# A nanobody against a bacterial zinc-binding protein

The starting design was a 120-residue nanobody modeled against a zinc-binding protein from bacteria. All structures here were computed, and every binding outcome is a prediction from those models rather than a measurement. Numbering is sequential along each chain, not by an antibody scheme.

Target: MADNCCETGMTLLYTCSGASDVGELADRAVRKLWKKGYAQKTCLAGVGADISGFALSAQTADINITVDGCHMACARKCLERIGVTPVAVMLGDLGFAKGESPVTEEKAEGIAELVRERVAAHSSTPGSGA

Starting nanobody: QVQLQESGGGLVQAGGSLRLSCAASGSISSINFMGWYRQAPGKQRELVAHSNSRGKTIYADSVKGRFTISRDNAKNTVYLQMNSLKPEDTAVYYCNAGILLRGAAPEQYWGQGTQVTVSS

This is the structural model for those sequences.
Amino acid sequence: MADNCCETGMTLLYTCSGASDVGELADRAVRKLWKKGYAQKTCLAGVGADISGFALSAQTADINITVDGCHMACARKCLERIGVTPVAVMLGDLGFAKGESPVTEEKAEGIAELVRERVAAHSSTPGSGA
Amino acid sequence: QVQLQESGGGLVQAGGSLRLSCAASGSISSINFMGWYRQAPGKQRELVAHSNSRGKTIYADSVKGRFTISRDNAKNTVYLQMNSLKPEDTAVYYCNAGILLRGAAPEQYWGQGTQVTVSS
């Protein structure tokens, strides 16, 4: 049922705007994780605008996961601005280049799985998940 | 729904201590985070301390080392132990609780506030 109910606790997902092909892939991947119940998708714009409910949930979450398609790393930077260090995934680090990454559901699903693997690796590393 | 009831505010001399309490009732098993904000006259409301259901805590820089948030699960009550109080800590202190909703902003609840006054 829920893969992370007993292991990760309060896990939040953030993605960039999706304006480029890699941005769209990031958004689709995050939405697949959210619909599967892996984690809660939340509003990056709310964090960026310093809306207290979104900022507080980021600050109190057990794990914050950012998935950025764009090298500007908007999602990661929004969290870092409020003192939160996310598990940051950049699609370029996974082999997806802007303008060369046709958007398909298969790629989005593959990215979603890579995100799950990155988070699992982070959570099993001593001292990094607290 | 969630109801929050604060207590423990009052007048204290600088250097003194107070303990605030916030008792939660209603749908308390769904609360994801609870804590305290404060608002001084003419100032914006600011975070003081917060915790999530797994025990992660956060504190405003201005109170780190002096204030401690804790919970008594048997009483469904959160506490704010305030030590080494300064006149700058004078404010109305509000208990706050939040419930994470799928795909939406957290639903937040607020207490009525309790006055803390620190005299020099």

The nanobody sat across a target helix, with Phe33 of CDR1, Tyr37 of the framework and His50 of CDR2 gathered around the target's Leu56. CDR2 reached target residues 59 to 62, where its Arg54 formed a salt bridge with Asp62. CDR3 touched the target's Met10, Leu12, Trp34, Gly53 and Phe54.

## The helix and its adjoining loop

With phenylalanine 33 to tyrosine, asparagine 52 to tyrosine and leucine 100 to methionine, the binder was predicted to grip far worse than the starting design. No reliable pose emerged. Its Asn52 had hydrogen-bonded to the target's Thr60 backbone and Asp62, a role a bulky ring may be unable to fill.

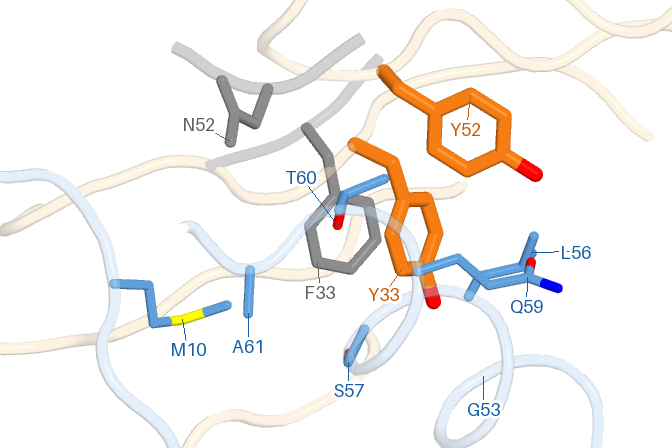
Tyrosines at binder positions 33 and 52 near target Met10, Leu56 and Thr60, with old side chains gray, new ones orange and target residues blue. The close-ups each come from a single predicted structure, whose polar contacts are dashed; the text follows the consensus of the predictions, so the two can differ.

Asparagine 52 to aspartate, isoleucine 58 to leucine and glutamine 108 to tyrosine yielded a binder expected to hold much less firmly than the start. Its placement was uncertain. Aspartate lacks asparagine's hydrogen-bond donor and could repel the target's Asp62, though the other substitutions may have contributed.

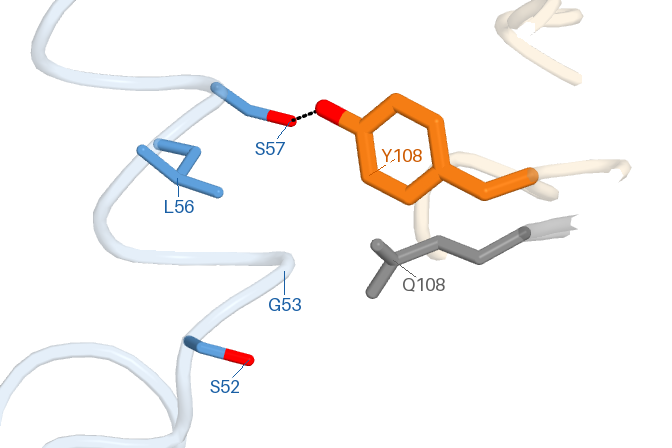
Binder glutamine 108 to tyrosine, beside target Ser52, Gly53 and Leu56.

## CDR3 near target Leu12 and Trp34

The design with leucine 100 to threonine and arginine 102 to leucine was a weaker predicted hit than the start. The original side chains had rested against the target's Met10 and Leu12, and its Trp34, respectively. Shorter ones might not reach, but there was no dependable pose to check.

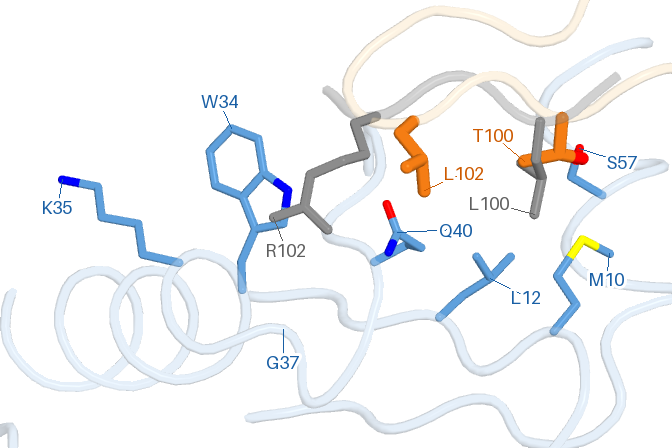
Binder leucine 100 to threonine and arginine 102 to leucine, near target Met10, Leu12 and Trp34.

Leucine 100 to proline with arginine 102 to alanine was likely a setback. This design also lacked a settled pose. Both side chains shrank, and proline may have constrained the loop, so the start remained the current lead.

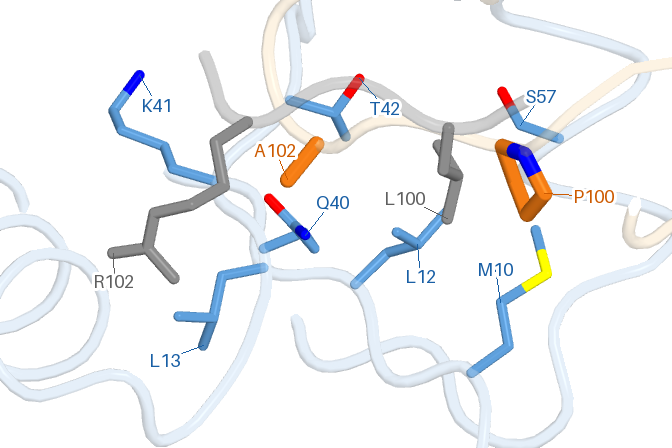
Binder leucine 100 to proline and arginine 102 to alanine, overlaid on the earlier pose near target Met10, Leu12 and Gln40.

## Target Asp62 and residues 40 to 42

With arginine 54 to asparagine and alanine 104 to glycine, the binder was predicted to grip better, and both substitutions entered the current lead. Its Asn54 traded the salt bridge for a hydrogen bond to the target's Asp62. Ala104 had made no steady contact, whereas Gly104 bonded through its backbone to the target's Thr42. The binder's Leu101 gained a backbone bond to target Gln40, while its Ala105 loosened from target Phe54. Glycine's flexibility may have let CDR3 settle closer, although neither substitution was tested alone.

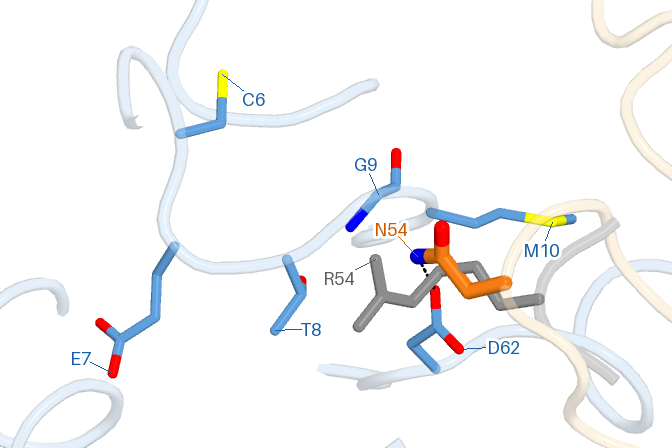
Binder arginine 54 to asparagine, near target Gly9 and Asp62.

Leucine 100 to histidine and proline 106 to methionine produced a binder expected to hold less firmly than the current lead. Both new residues kept their predecessors' packing, and His100 added a hydrogen bond to the target's Ser57. The bond from binder Gly104 to target Thr42 disappeared, however, perhaps outweighing that gain.

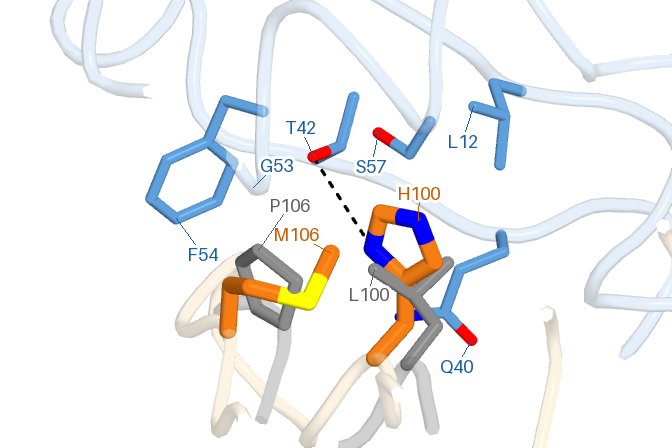
Binder leucine 100 to histidine and proline 106 to methionine, near target Leu12, Gln40, Phe54 and Ser57.

## CDR2 and the contacts around the helix

The design with phenylalanine 33 to leucine, lysine 56 to tyrosine and glycine 104 to serine was a much weaker predicted hit than the current lead. It could not be placed reliably. Its Lys56 had bonded to the target backbone at Gln59 and Ala61, which probably suits a flexible amine better than a rigid ring.

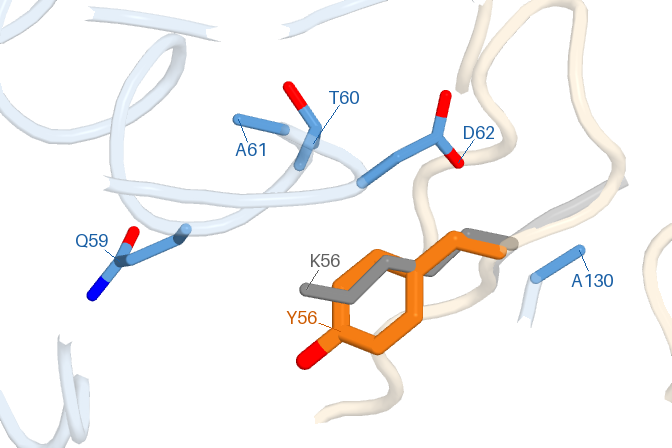
Binder lysine 56 to tyrosine, overlaid on the earlier pose near target Gln59, Ala61 and Asp62.

Asparagine 52 to histidine with leucine 101 to phenylalanine was likely a major setback. No trustworthy pose resulted. Histidine can hydrogen-bond, but its ring may not match the geometry with which asparagine bridged the target's Thr60 and Asp62.

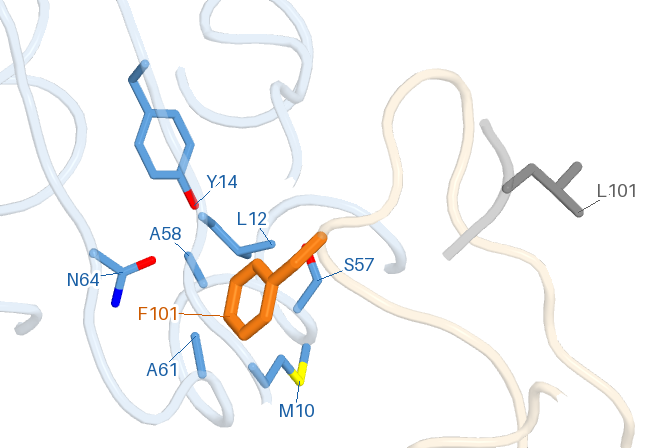
Binder leucine 101 to phenylalanine, overlaid on the earlier pose near target Met10, Leu12 and Ser57.

With phenylalanine 33 to tyrosine and asparagine 96 to methionine, predicted grip fell far below the current lead's. The pose was unresolved. Both original residues lay by the target's Leu56, so larger replacements may have crowded the helix.

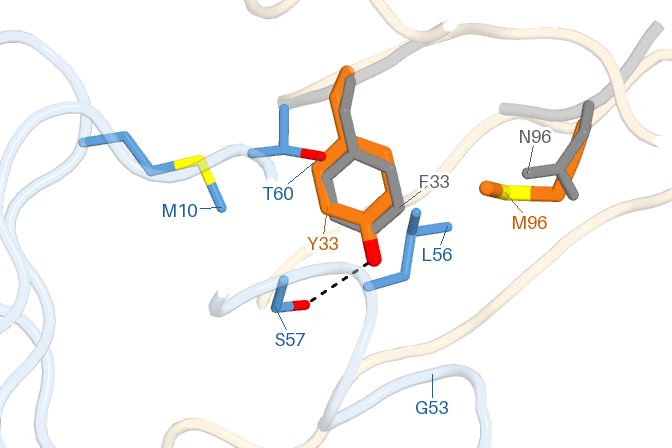
Binder phenylalanine 33 to tyrosine and asparagine 96 to methionine, near target Met10, Leu56 and Ser57.

## The CDR3 tip and the Asp62 edge

Glycine 104 to leucine and alanine 105 to valine gave a binder expected to hold less firmly than the current lead. Its Val105 packed against the target's Phe54, which alanine had only grazed. Yet the backbone bonds from binder positions 104 and 101 to target Thr42 and Gln40 were lost, suggesting that leucine held the loop away.

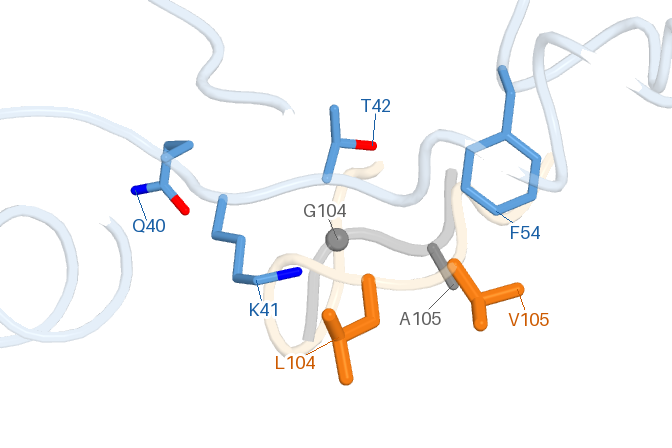
Binder glycine 104 to leucine and alanine 105 to valine, near target Gln40, Thr42 and Phe54.

The design with asparagine 54 to serine, asparagine 96 to serine and leucine 101 to isoleucine was a far weaker predicted hit than the current lead. Its Ser54 still bonded to the target's Asp62 but no longer packed against it, and Ser96 made no steady contact. CDR3's backbone bonds to target Gln40 and Thr42 vanished, possibly because branched isoleucine altered the loop.

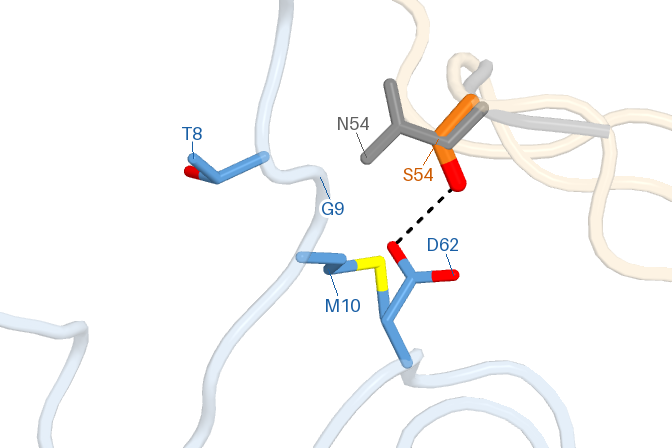
Binder asparagine 54 to serine, near target Gly9 and Asp62.

Combining glycine 55 to glutamine, glycine 104 to asparagine and proline 106 to isoleucine was likely a step backward. The pose shifted, and binder Gln55 stayed clear of the target. Asn104 exchanged the bond to target Thr42 for bonds to Lys41 and Ser57, while Ile106 bonded to the target's Gly53 backbone. The binder's Tyr37 and His50 left target Leu56 and its Phe33 left Met10, losses that may have offset the gains.

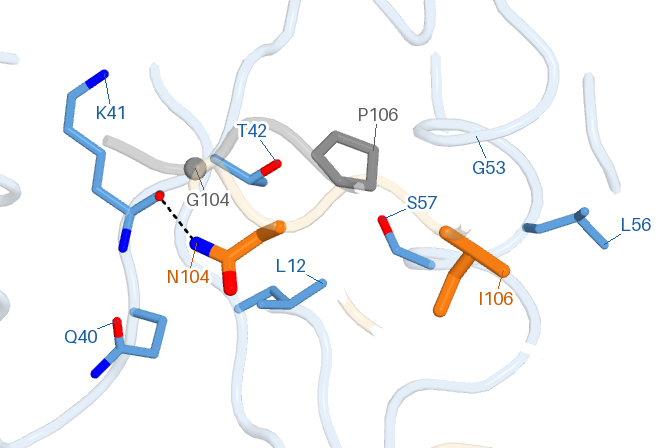
Binder glycine 104 to asparagine and proline 106 to isoleucine, near target Lys41, Gly53 and Ser57.

With asparagine 54 to isoleucine, lysine 56 to tryptophan and glycine 104 to threonine, the binder was predicted to grip far worse than the current lead. No convincing pose formed. The two hydrophobic CDR2 replacements seemed poorly suited to the target's Asp62 and neighboring backbone.

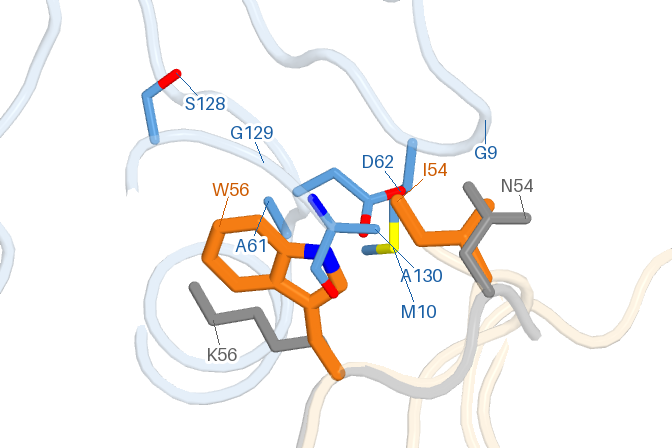
Binder lysine 56 to tryptophan and asparagine 54 to isoleucine, overlaid on the earlier pose near target Ala61 and Asp62.

## CDR3 along the helix face

Phenylalanine 33 to alanine, glycine 103 to tyrosine and proline 106 to methionine yielded a binder expected to hold more firmly, and it became the current lead. Its Ala33 touched the target's Thr60, giving up Met10, Leu56 and Ser57. Binder Met106 took over those residues and formed a backbone bond with target Gly53. Where glycine had made only glancing contact, Tyr103 packed against target Trp34 and bonded through its backbone to Thr42. Binder Gly104 added a bond to target Ser57, although Leu101 lost its bond to target Gln40.

Methionine 106 had not reached this patch in the earlier design that kept Phe33. Removing the ring plausibly made room, but no substitution was isolated.

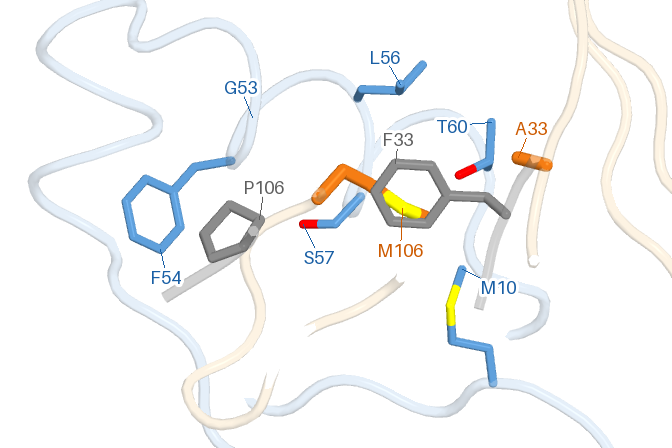
Binder proline 106 to methionine and phenylalanine 33 to alanine, near target Met10, Leu56, Ser57 and Thr60.

The design with alanine 105 to phenylalanine alone was a stronger predicted hit and became the current lead. Its partners remained the target's Gly53 and Phe54. The ring probably covered them more fully, since glycine leaves the helix surface open and phenylalanine offers an aromatic neighbor.

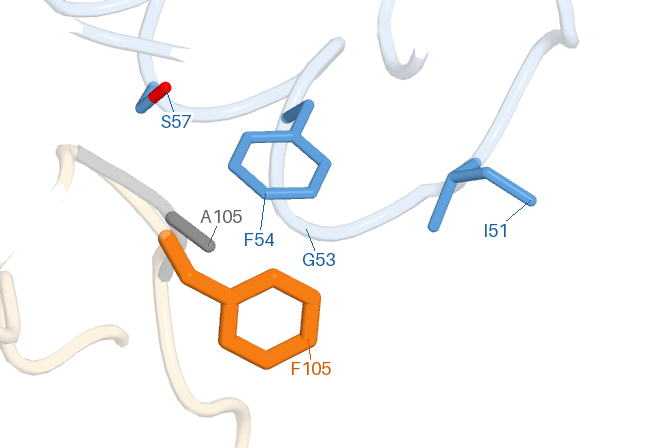
Binder alanine 105 to phenylalanine, beside target Gly53 and Phe54.

Asparagine 54 to aspartate with glycine 104 to histidine was likely a large setback. Binder Asp54 lost the hydrogen bond to target Asp62 and put a like charge beside it. His104 packed against target Met10, Leu12 and Gln40 but lost the Thr42 bond, and binder Tyr103 left target Trp34. Repulsion and a displaced loop may both have contributed.

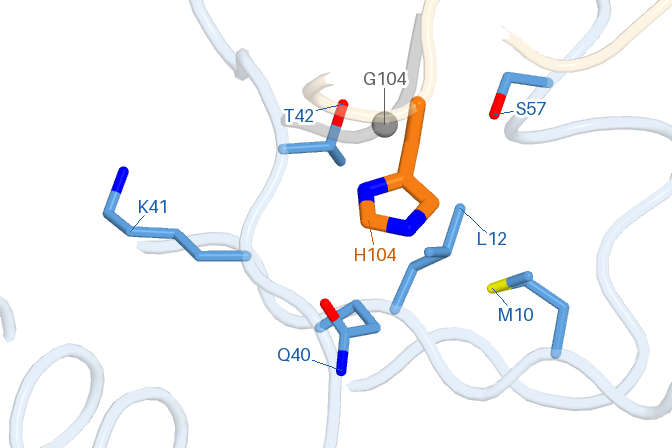
Binder glycine 104 to histidine, near target Met10, Leu12, Gln40 and Thr42.

## What this target wants

The best design carried Ala33, Asn54, Tyr103, Gly104, Phe105 and Met106. It had a confidently modeled interface and was predicted to bind far better than the start.

Final nanobody: QVQLQESGGGLVQAGGSLRLSCAASGSISSINAMGWYRQAPGKQRELVAHSNSNGKTIYADSVKGRFTISRDNAKNTVYLQMNSLKPEDTAVYYCNAGILLRYGFMEQYWGQGTQVTVSS

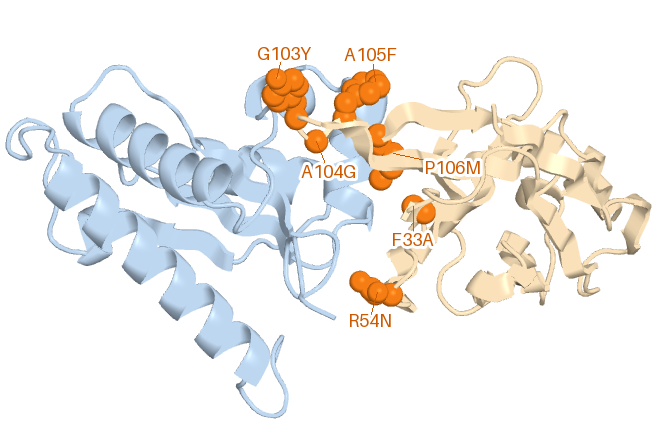
The final complex, with the target pale blue, the binder pale orange and side chains that differ from the start as orange spheres.

In CDR2, the predictions favored neutral amides at binder positions 52 and 54 facing the target's Asp62, and Lys56 reaching the backbone of target Ala61. Designs with aspartate or rings at 52, aspartate, serine or isoleucine at 54, or aromatics at 56 fared poorly, always alongside other substitutions.

In CDR3, they favored Leu100 against target Met10, Tyr103 against Trp34, and Met106 along the helix, paired with a small residue at binder position 33. The phenylalanine at 105, over target Gly53 and Phe54, was the only substitution shown to help by itself. Binder position 104 appeared to need glycine, whose backbone bonded to target Thr42 and Ser57. Every design that replaced that glycine was predicted to bind worse, even when it gained contacts, so the models favored leaving it bare and placing bulk on either side.